# Reshaping a nanobody's interface with adenylate kinase

The starting design is a nanobody of 123 residues, modelled against adenylate kinase from Synechococcus sp. All structures and binding effects here are computed predictions, so experiments might show something different.

Target sequence: MKQRLLFLGPPGAGKGTQAALLCDRHGLRHLSTGDLLRAEVSAGSALGQEAESVMNRGELVSDSLVLAIVKAQLGALNGQGWLLDGFPRNVAQAEALDPLLQELNQPIEAVVLLELDDAVLIERLLSRGRDDDNEAVIRNRLVVYADKTEPLIEHYRQRGLLQSVEAHGSIEAITERIEGVLA

Starting nanobody: QVQLVESGGGLVQAGGSLRLSCAASGRTFSAYRMAWFRQAPGKEREFVAAVRYSGSTNYADSVKGRFTISRDNAKNTVFLQMNSLKPEDTAVYYCAAYVPDEDGFVFLSDAYWGQGTQVTVSS

Predicted complex (target, then binder):
Amino acid sequence: MKQRLLFLGPPGAGKGTQAALLCDRHGLRHLSTGDLLRAEVSAGSALGQEAESVMNRGELVSDSLVLAIVKAQLGALNGQGWLLDGFPRNVAQAEALDPLLQELNQPIEAVVLLELDDAVLIERLLSRGRDDDNEAVIRNRLVVYADKTEPLIEHYRQRGLLQSVEAHGSIEAITERIEGVLA
Amino acid sequence: QVQLVESGGGLVQAGGSLRLSCAASGRTFSAYRMAWFRQAPGKEREFVAAVRYSGSTNYADSVKGRFTISRDNAKNTVFLQMNSLKPEDTAVYYCAAYVPDEDGFVFLSDAYWGQGTQVTVSS
């Protein structure tokens, strides 16, 4: 199975669930951007202190901070495969990440795009009961995804890396589809 | 898609005040969180203040007590009242519109940005 992966997909598509399952089943390091930021904060590292300051104030994280965290995590791997989840999410981030991965000789082998209809995504996100989530906020997340992340899909398609997967059905059925495109 | 235009910058003496405005156009302004950032020459863009849809606010420590962010949802406008200005406040000030993701994070590159307005504080 391919060993250096990126997951893409709109909010509510189940990327985190599928990424965790795939990493557990195949011995990949799950590089979840949210978890990595929280771990740096908990550790009190220099990067974590910077991240904590940002999180307490405005919720906007610099792309350079996240890239530094990702670089540190990738540099610590000893031939273990990995899966990036939550970064990159736009073309500028991918353009910053590409030279880093080339320098480390760890290029992405596949990009899995989880696809699901917007109506289903909105229903799921409303039903989760998150604070401050209303339909307008959720729709704006989908607008941002379309504006910022969908161009990244074409970036990876042109490189022959993109594998689209329908993200409907049971968790296990989706996992099997993902494994099928990564064989 | 949101378009943002800042105004109100200029030259001011230390101890003075300025009020910046950010006019937003596009859909659903009331469902975006709004922020001001600033960028001094040779530095990365840094957080100044944010206001959520609810009206709740957050400030950088360096401006707390001196700057006030506010929003007028009926006019699709965000303001930054800057009092007791210091030379270190000199920067280009940028308005941003954003929606946190499922984990509560947003990258700077995922926000919508205005073109910026220059604030220069002379000593």
């Amino acid at each position: 199975m391919k060993q250096r992966l990126l997951f893409l997909g709109p909010p509510g598509a189940g990327k985190g669930t599928q990424a965790a399952l795939l990493c557990d089943r195949h011995g990949l390091r799950h590089l979840s951007t949210g978890d990595l930021l929280r771990a740096e904060v908990s550790a009190g590292s220099a990067l974590g202190q910077e991240a904590e300051s940002v999180m307490n104030r405005g919720e906007l994280v610099s792309d350079s901070l996240v890239l530094a965290i990702v670089k540190a995590q990738l540099g610590a791997l000893n031939g273990q495969g990995w899966l990036l989840d939550g970064f990159p999410r736009n073309v500028a981030q991918a353009e910053a990440l590409d030279p880093l991965l080339q320098e480390l000789n760890q290029p992405i082998e596949a990009v899995v795009l989880l696809e699901l209809d917007d109506a289903v995504l909105i229903e799921r996100l409303l039903s989760r009961g998150r604070d401050d989530d209303n339909e307008a906020v959720i729709r704006n997340r989908l607008v941002v995804y379309a504006d910022k992340t969908e161009p990244l899909i074409e970036h990876y398609r042109q490189r022959g890396l993109l594998q689209s997967v329908e993200a409907h059905g049971s968790i296990e059925a989706i996992t099997e589809r993902i494994e099928g495109v990564l064989a | 898609q949101v378009q943002l235009v800042e105004s109100g910058g200029g030259l001011v003496q230390a101890g003075g005040s300025l009020r910046l405005s950010c006019a937003a156009s596009g859909r659903t302004f009331s469902a975006y969180r709004m922020a001001w950032f600033r960028q001094a020459p040779g530095k990365e863009r840094e957080f100044v203040a944010a206001v959520r849809y609810s009206g709740s606010t957050n400030y950088a420590d360096s401006v707390k007590g001196r700057f006030t962010i506010s929003r007028d949802n009926a006019k699709n406008t965000v303001f930054l009242q800057m009092n007791s200005l210091k030379p270190e406040d000199t920067a280009v000030y940028y308005c941003a519109a954003y929606v946190p993701d499922e984990d509560g994070f947003v990258f700077l590159s995922d926000a919508y940005w205005g073109q910026g307005t220059q604030v220069t504080v002379s000593s």

Residues are numbered sequentially along each chain, without an antibody numbering scheme.

The nanobody's third binding loop, CDR3, makes most of the contacts. Its residues 105 to 109 lie along the target's Glu59 to Asp63 segment, while its Asp101, Glu102 and Asp110 pair with the target's Arg89 and Arg128. CDR1 and both ends of CDR3 meet a target helix spanning Ala136 to Lys148. CDR2 and the framework touch the target around Arg57 to Leu60.

Each mutant is compared with the baseline, meaning the best design so far. Replacements are always in the binder.

## Along CDR3

When introduced together, proline 100 to leucine and phenylalanine 105 to methionine improve predicted binding. Leu100 keeps proline's backbone hydrogen bond to the target's Arg141 and adds contact with its Glu59. Phe105 lay against the target's Gly34, Leu37 and Met55, whereas Met105 meets Leu37 and Val61. A flexible, nonpolar chain may fit well between these aliphatic residues, but neither replacement can be credited alone. Both enter the baseline.

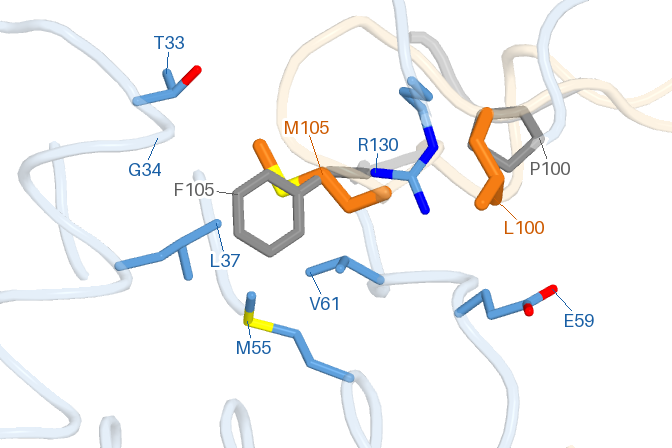
Proline 100 to leucine and phenylalanine 105 to methionine, with old side chains gray, new ones orange, and target residues including Leu37, Glu59 and Val61 blue. The close-ups each come from a single predicted structure, whose polar contacts are dashed; some don't hold up in repeat predictions, and the text doesn't count them.

The next replacement is valine 106 to leucine, and the predicted outcome is a steep decline. Both residues rest on the target's Leu60 and bond backbone to backbone with its Val61, but leucine loses a similar bond to Glu59. Farther away, the binder's Arg33 loses its salt bridge to the target's Asp132. The longer side chain may shift how the loop sits, so valine stays.

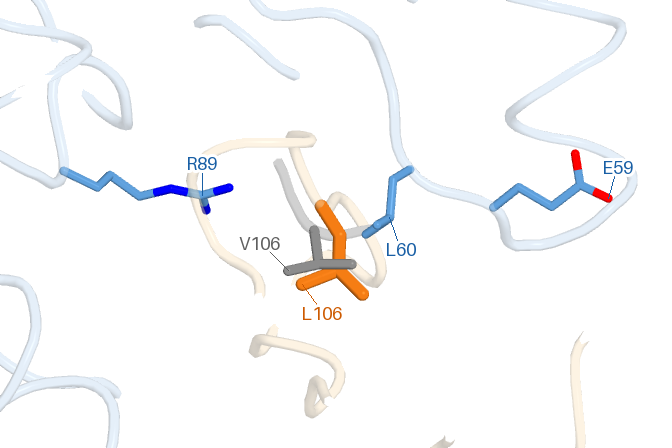
Valine 106 to leucine, with the target's Glu59, Leu60 and Arg89.

Swapped into the baseline, alanine 111 to tyrosine severely impairs modelled binding. Alanine's backbone forms a hydrogen bond with the target's Lys148. The mutant cannot be placed reliably on the target, so its contacts offer no explanation. There may simply be no room for a ring here, and alanine is retained.

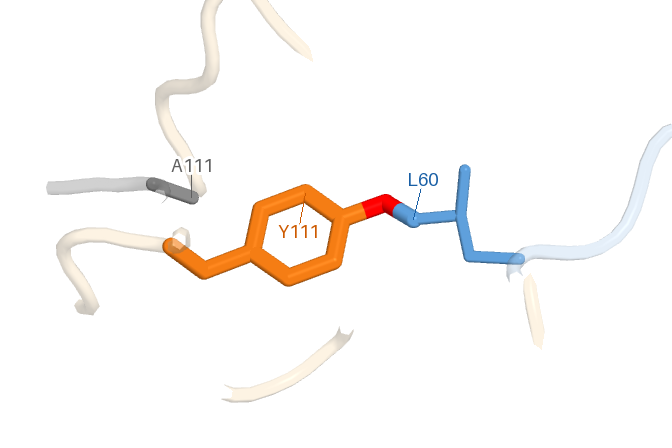
Alanine 111 to tyrosine, with the target's Leu60.

## CDR1, CDR2 and the base of CDR3

When introduced into CDR1, threonine 28 to glutamate improves predicted binding. The backbone hydrogen bond to the target's Asn140 remains, and the longer side chain now leans against its Ala136. No salt bridge appears, so the benefit may come from added reach along the helix. Glu28 joins the baseline.

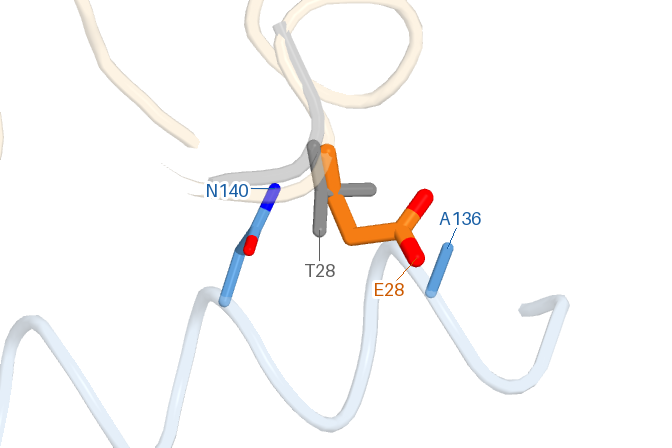
Threonine 28 to glutamate, with the target's Ala136 and Asn140.

At the base of CDR3 comes tyrosine 98 to tryptophan, with a large predicted decline. Either ring contacts the target's Leu60, but with tryptophan the binder's Glu28 and Ala31 lose their backbone bonds to the target's Asn140. The bulkier ring may tilt CDR1 away from the helix, a cost that new CDR3 contacts apparently cannot repay. Tyrosine stays.

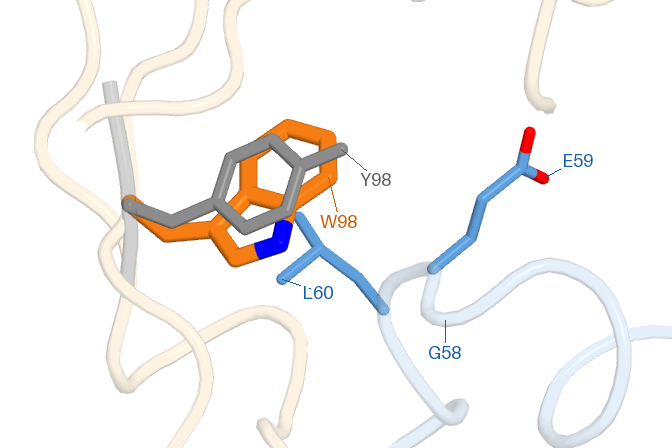
Tyrosine 98 to tryptophan, with the target's Gly58, Glu59 and Leu60.

Placed in CDR2, serine 54 to aspartate boosts computed binding. Neither residue touches the target consistently, so direct contacts do not explain the gain. Elsewhere, the binder's Met105 and Phe107 recover contacts with the target's Val61 and Phe87, respectively, which had lapsed in the intervening models. The effect may be indirect. Asp54 is carried forward.

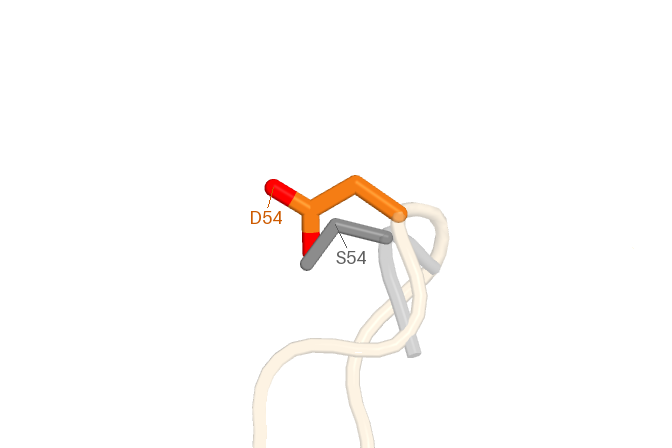
Serine 54 to aspartate, with no target residue near enough to draw.

## CDR2 and the middle of CDR3

Introduced together, asparagine 58 to threonine and glutamate 102 to aspartate have little effect on predicted binding. Thr58 gives up asparagine's hydrogen bond to the target's Glu59. Asp102 still meets the target's Pro11 and Gly12, but leaves Leu125 and trades a salt bridge with Arg128 for one with Arg141. Nearby arginines appear to offer an acid alternative partners. Neither replacement is kept.

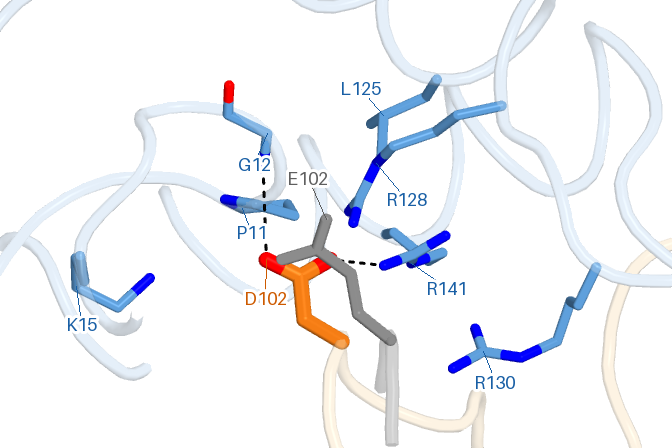
Glutamate 102 to aspartate, with target residues including Pro11, Gly12, Arg128 and Arg141.

Another mutant carries aspartate 110 to glycine, and the computed outcome is essentially no change. Aspartate forms a salt bridge with the target's Arg89 and a hydrogen bond with its Asn90, while glycine only grazes Val144 and Lys148. The binder's Asp101 also pairs with Arg89, which may make Asp110 dispensable. The baseline is unchanged.

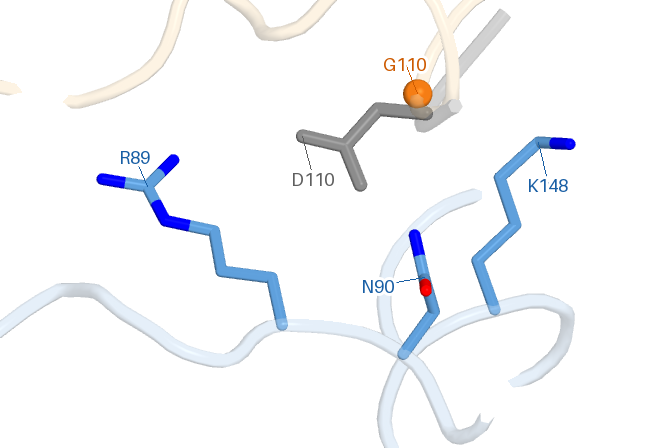
Aspartate 110 to glycine, with the target's Arg89, Asn90 and Lys148.

Swapped into the baseline, methionine 105 to glycine sharply weakens predicted binding. Methionine nestles against the target's Leu37 and Val61, whereas glycine merely brushes its Arg89. Removing the side chain probably leaves this hydrophobic patch uncovered and may also loosen the loop. Methionine stays.

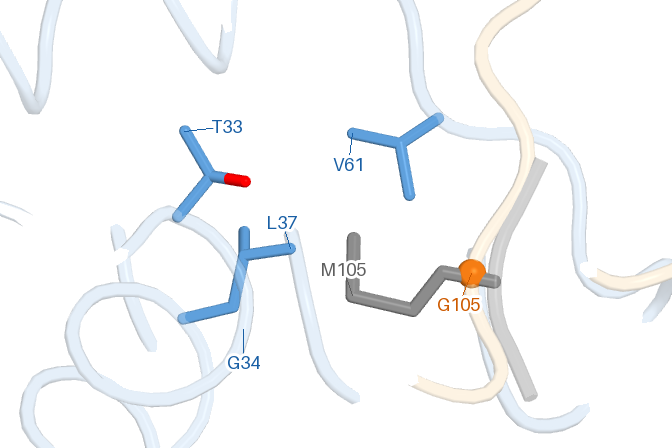
Methionine 105 to glycine, with the target's Thr33, Gly34, Leu37 and Val61.

When introduced into CDR2, tyrosine 59 to glycine leaves modelled binding about the same. Neither residue has a lasting contact with the target, which probably explains why so large a deletion is tolerated. This says little about the nanobody's own stability, and tyrosine is retained.

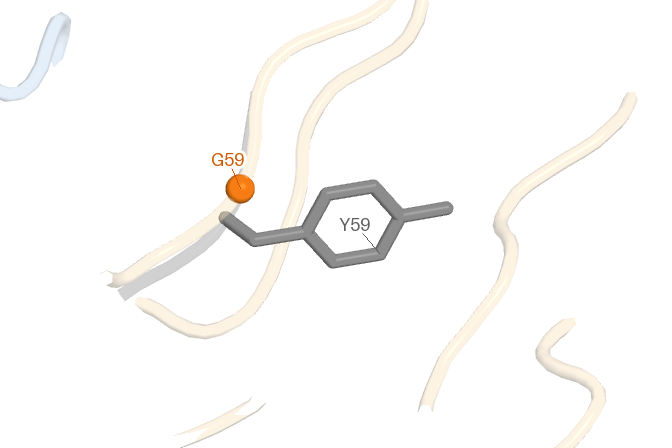
Tyrosine 59 to glycine, with no target residue close enough to show.

## Facing the target's helix and loops

Two replacements come together, arginine 33 to tyrosine and tyrosine 112 to lysine, and the prediction is a large decline. Tyr33 cannot reproduce arginine's salt bridge with the target's Asp132 and makes only glancing contact. Tyr112 lay across the target's Val144, Asp147 and Lys148, hydrogen bonding to Asp147. Lys112 finds no stable partner, despite that nearby acid. Either loss could be responsible, and both replacements are dropped.

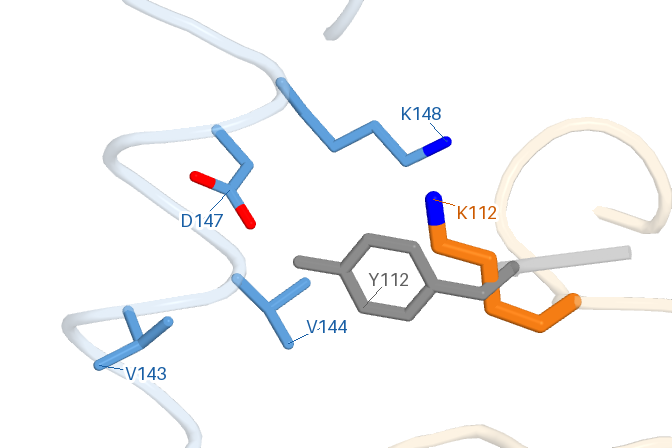
Tyrosine 112 to lysine, with the target's Val143, Val144, Asp147 and Lys148.

Swapped in as a pair, glutamate 102 to serine and valine 106 to phenylalanine greatly impair predicted binding. Short, uncharged Ser102 loses all of glutamate's regular contacts, including the salt bridge to the target's Arg128. Phe106 retains contact with the target's Leu60 and Val61, but the binder's Leu108 and Ser109 lose their backbone bonds to its Asp63. Crowding would fit the earlier leucine result, though the lost charge may also matter. The pair is set aside.

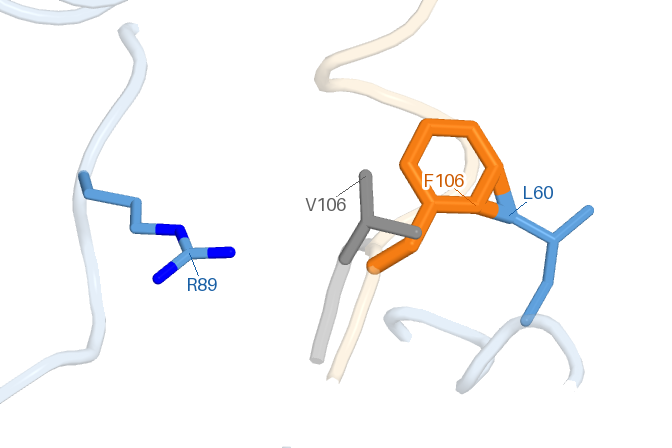
Valine 106 to phenylalanine, with the target's Leu60 and Arg89.

Introduced alone, tyrosine 112 to asparagine markedly impairs computed binding. Like lysine, asparagine fails to hold the helix around the target's Asp147. In both mutants, the binder's Glu28 and Val99 also lose contacts with the target's Asn140. A broad aromatic face at position 112 therefore seems to steady the binder along the helix. Tyrosine stays.

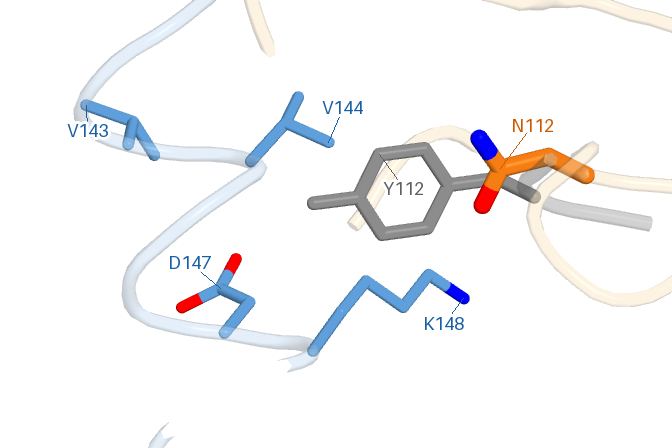
Tyrosine 112 to asparagine, with the target's Val143, Val144, Asp147 and Lys148.

Glutamate 102 to aspartate is now made on its own, and the predicted outcome is no real change. Again the shorter acid keeps its hydrogen bond to the backbone of the target's Gly12 and switches from Arg128 to Arg141. Either acid appears to suit this basic region, and the baseline keeps glutamate.

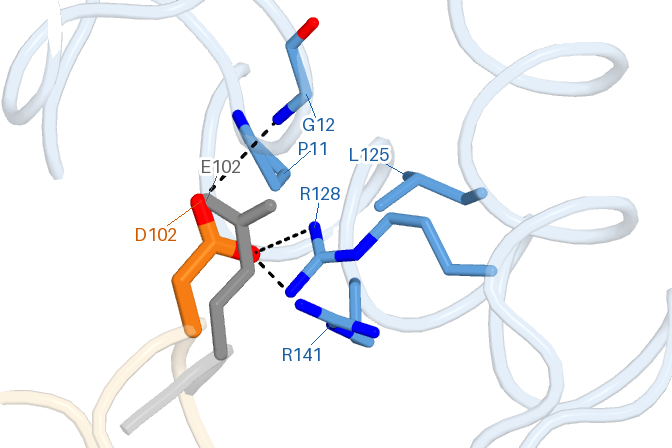
Glutamate 102 to aspartate, with the target's Pro11, Gly12, Leu125, Arg128 and Arg141.

## Aromatic positions in CDR2 and CDR3

Swapped into CDR2, tyrosine 53 to lysine impairs predicted binding. Tyrosine rests against the target's Val137. Lysine keeps that contact and adds a hydrogen bond to the backbone of its Asp132, but the binder's Ala31 and Val99 lose contacts with the target's Asn140 and Val144, respectively. The ring may seat the binder on the helix better than a flexible chain does, and it is retained.

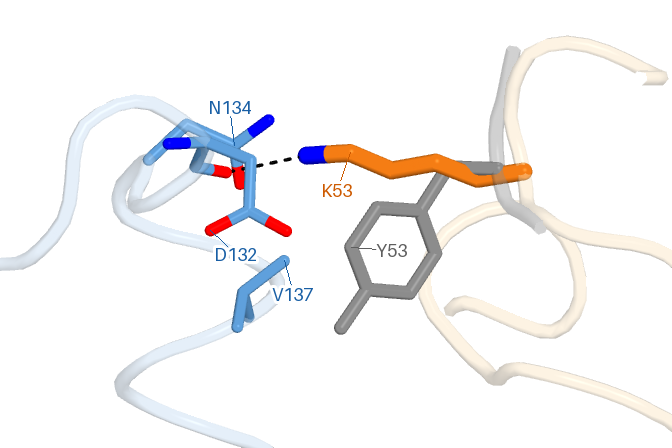
Tyrosine 53 to lysine, with the target's Asp132, Asn134 and Val137.

When introduced into CDR3, phenylalanine 107 to leucine has little effect on modelled binding. The ring sits among the target's Val61, Val66, Phe87, Arg89 and Gln93. Leucine keeps Val66 and Phe87 and adds Asp63 while losing the others. Covering the hydrophobic part of this pocket seems sufficient, even without a ring. The baseline keeps phenylalanine.

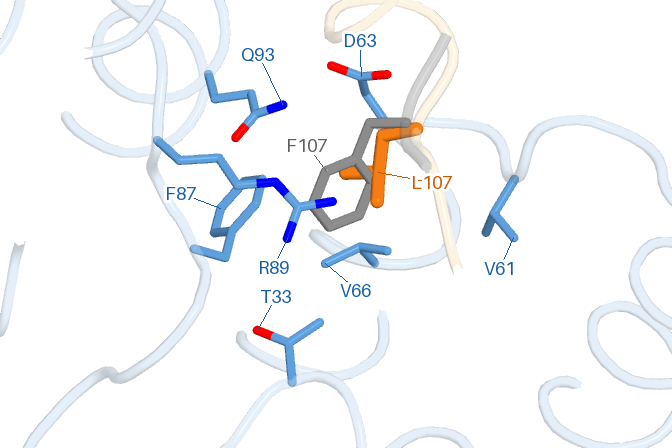
Phenylalanine 107 to leucine, with target residues including Asp63, Val66, Phe87 and Arg89.

In CDR2, the replacement tyrosine 53 to arginine brings a predicted decline. Arginine still touches the target's Val137 and gains both a salt bridge and a hydrogen bond with its Asp132. Yet the binder's Glu28, Ala31 and Val99 lose helix contacts. As with lysine, reaching toward Asp132 may cost more along the helix than it gains, so tyrosine stays.

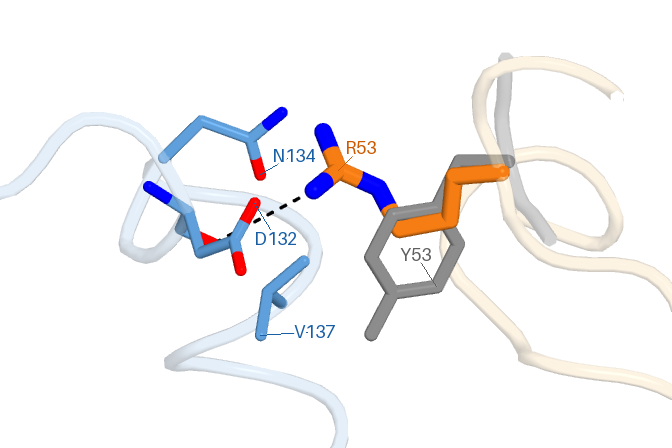
Tyrosine 53 to arginine, with the target's Asp132, Asn134 and Val137.

## What the predictions favor

The best design carries threonine 28 to glutamate, serine 54 to aspartate, proline 100 to leucine and phenylalanine 105 to methionine. It is predicted to bind far better than the starting nanobody, with a confidently modelled interface.

Final nanobody: QVQLVESGGGLVQAGGSLRLSCAASGREFSAYRMAWFRQAPGKEREFVAAVRYDGSTNYADSVKGRFTISRDNAKNTVFLQMNSLKPEDTAVYYCAAYVLDEDGMVFLSDAYWGQGTQVTVSS

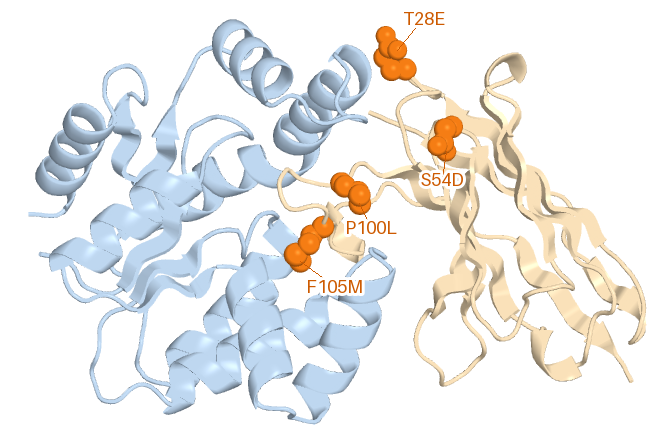
The final complex, with the target pale blue, the binder pale orange and side chains that differ from the start as orange spheres.

Around the target's Leu37, Leu60 and Val61, the predictions favor nonpolar side chains of well-matched size: methionine at binder position 105, compact valine at 106 and tyrosine at 98. Phenylalanine or leucine at 107 suits the neighboring pocket. Near the target's Arg128 and Arg141, either acid serves at binder position 102, while the acid at 110 appears optional.

Along the target's helix, they favor tyrosines at binder positions 53 and 112, glutamate at 28 and alanine at 111. Aspartate at 54 is favored without a direct contact, and leucine at 100 is supported only alongside Met105.

They disfavor extra bulk at binder positions 98, 106 and 111, removing the side chain at 105, asparagine at 112 and basic residues at 53. Several disfavored mutants gain an attractive contact while loosening CDR1's hold on the target's Asn140, so each replacement is best judged across the whole interface.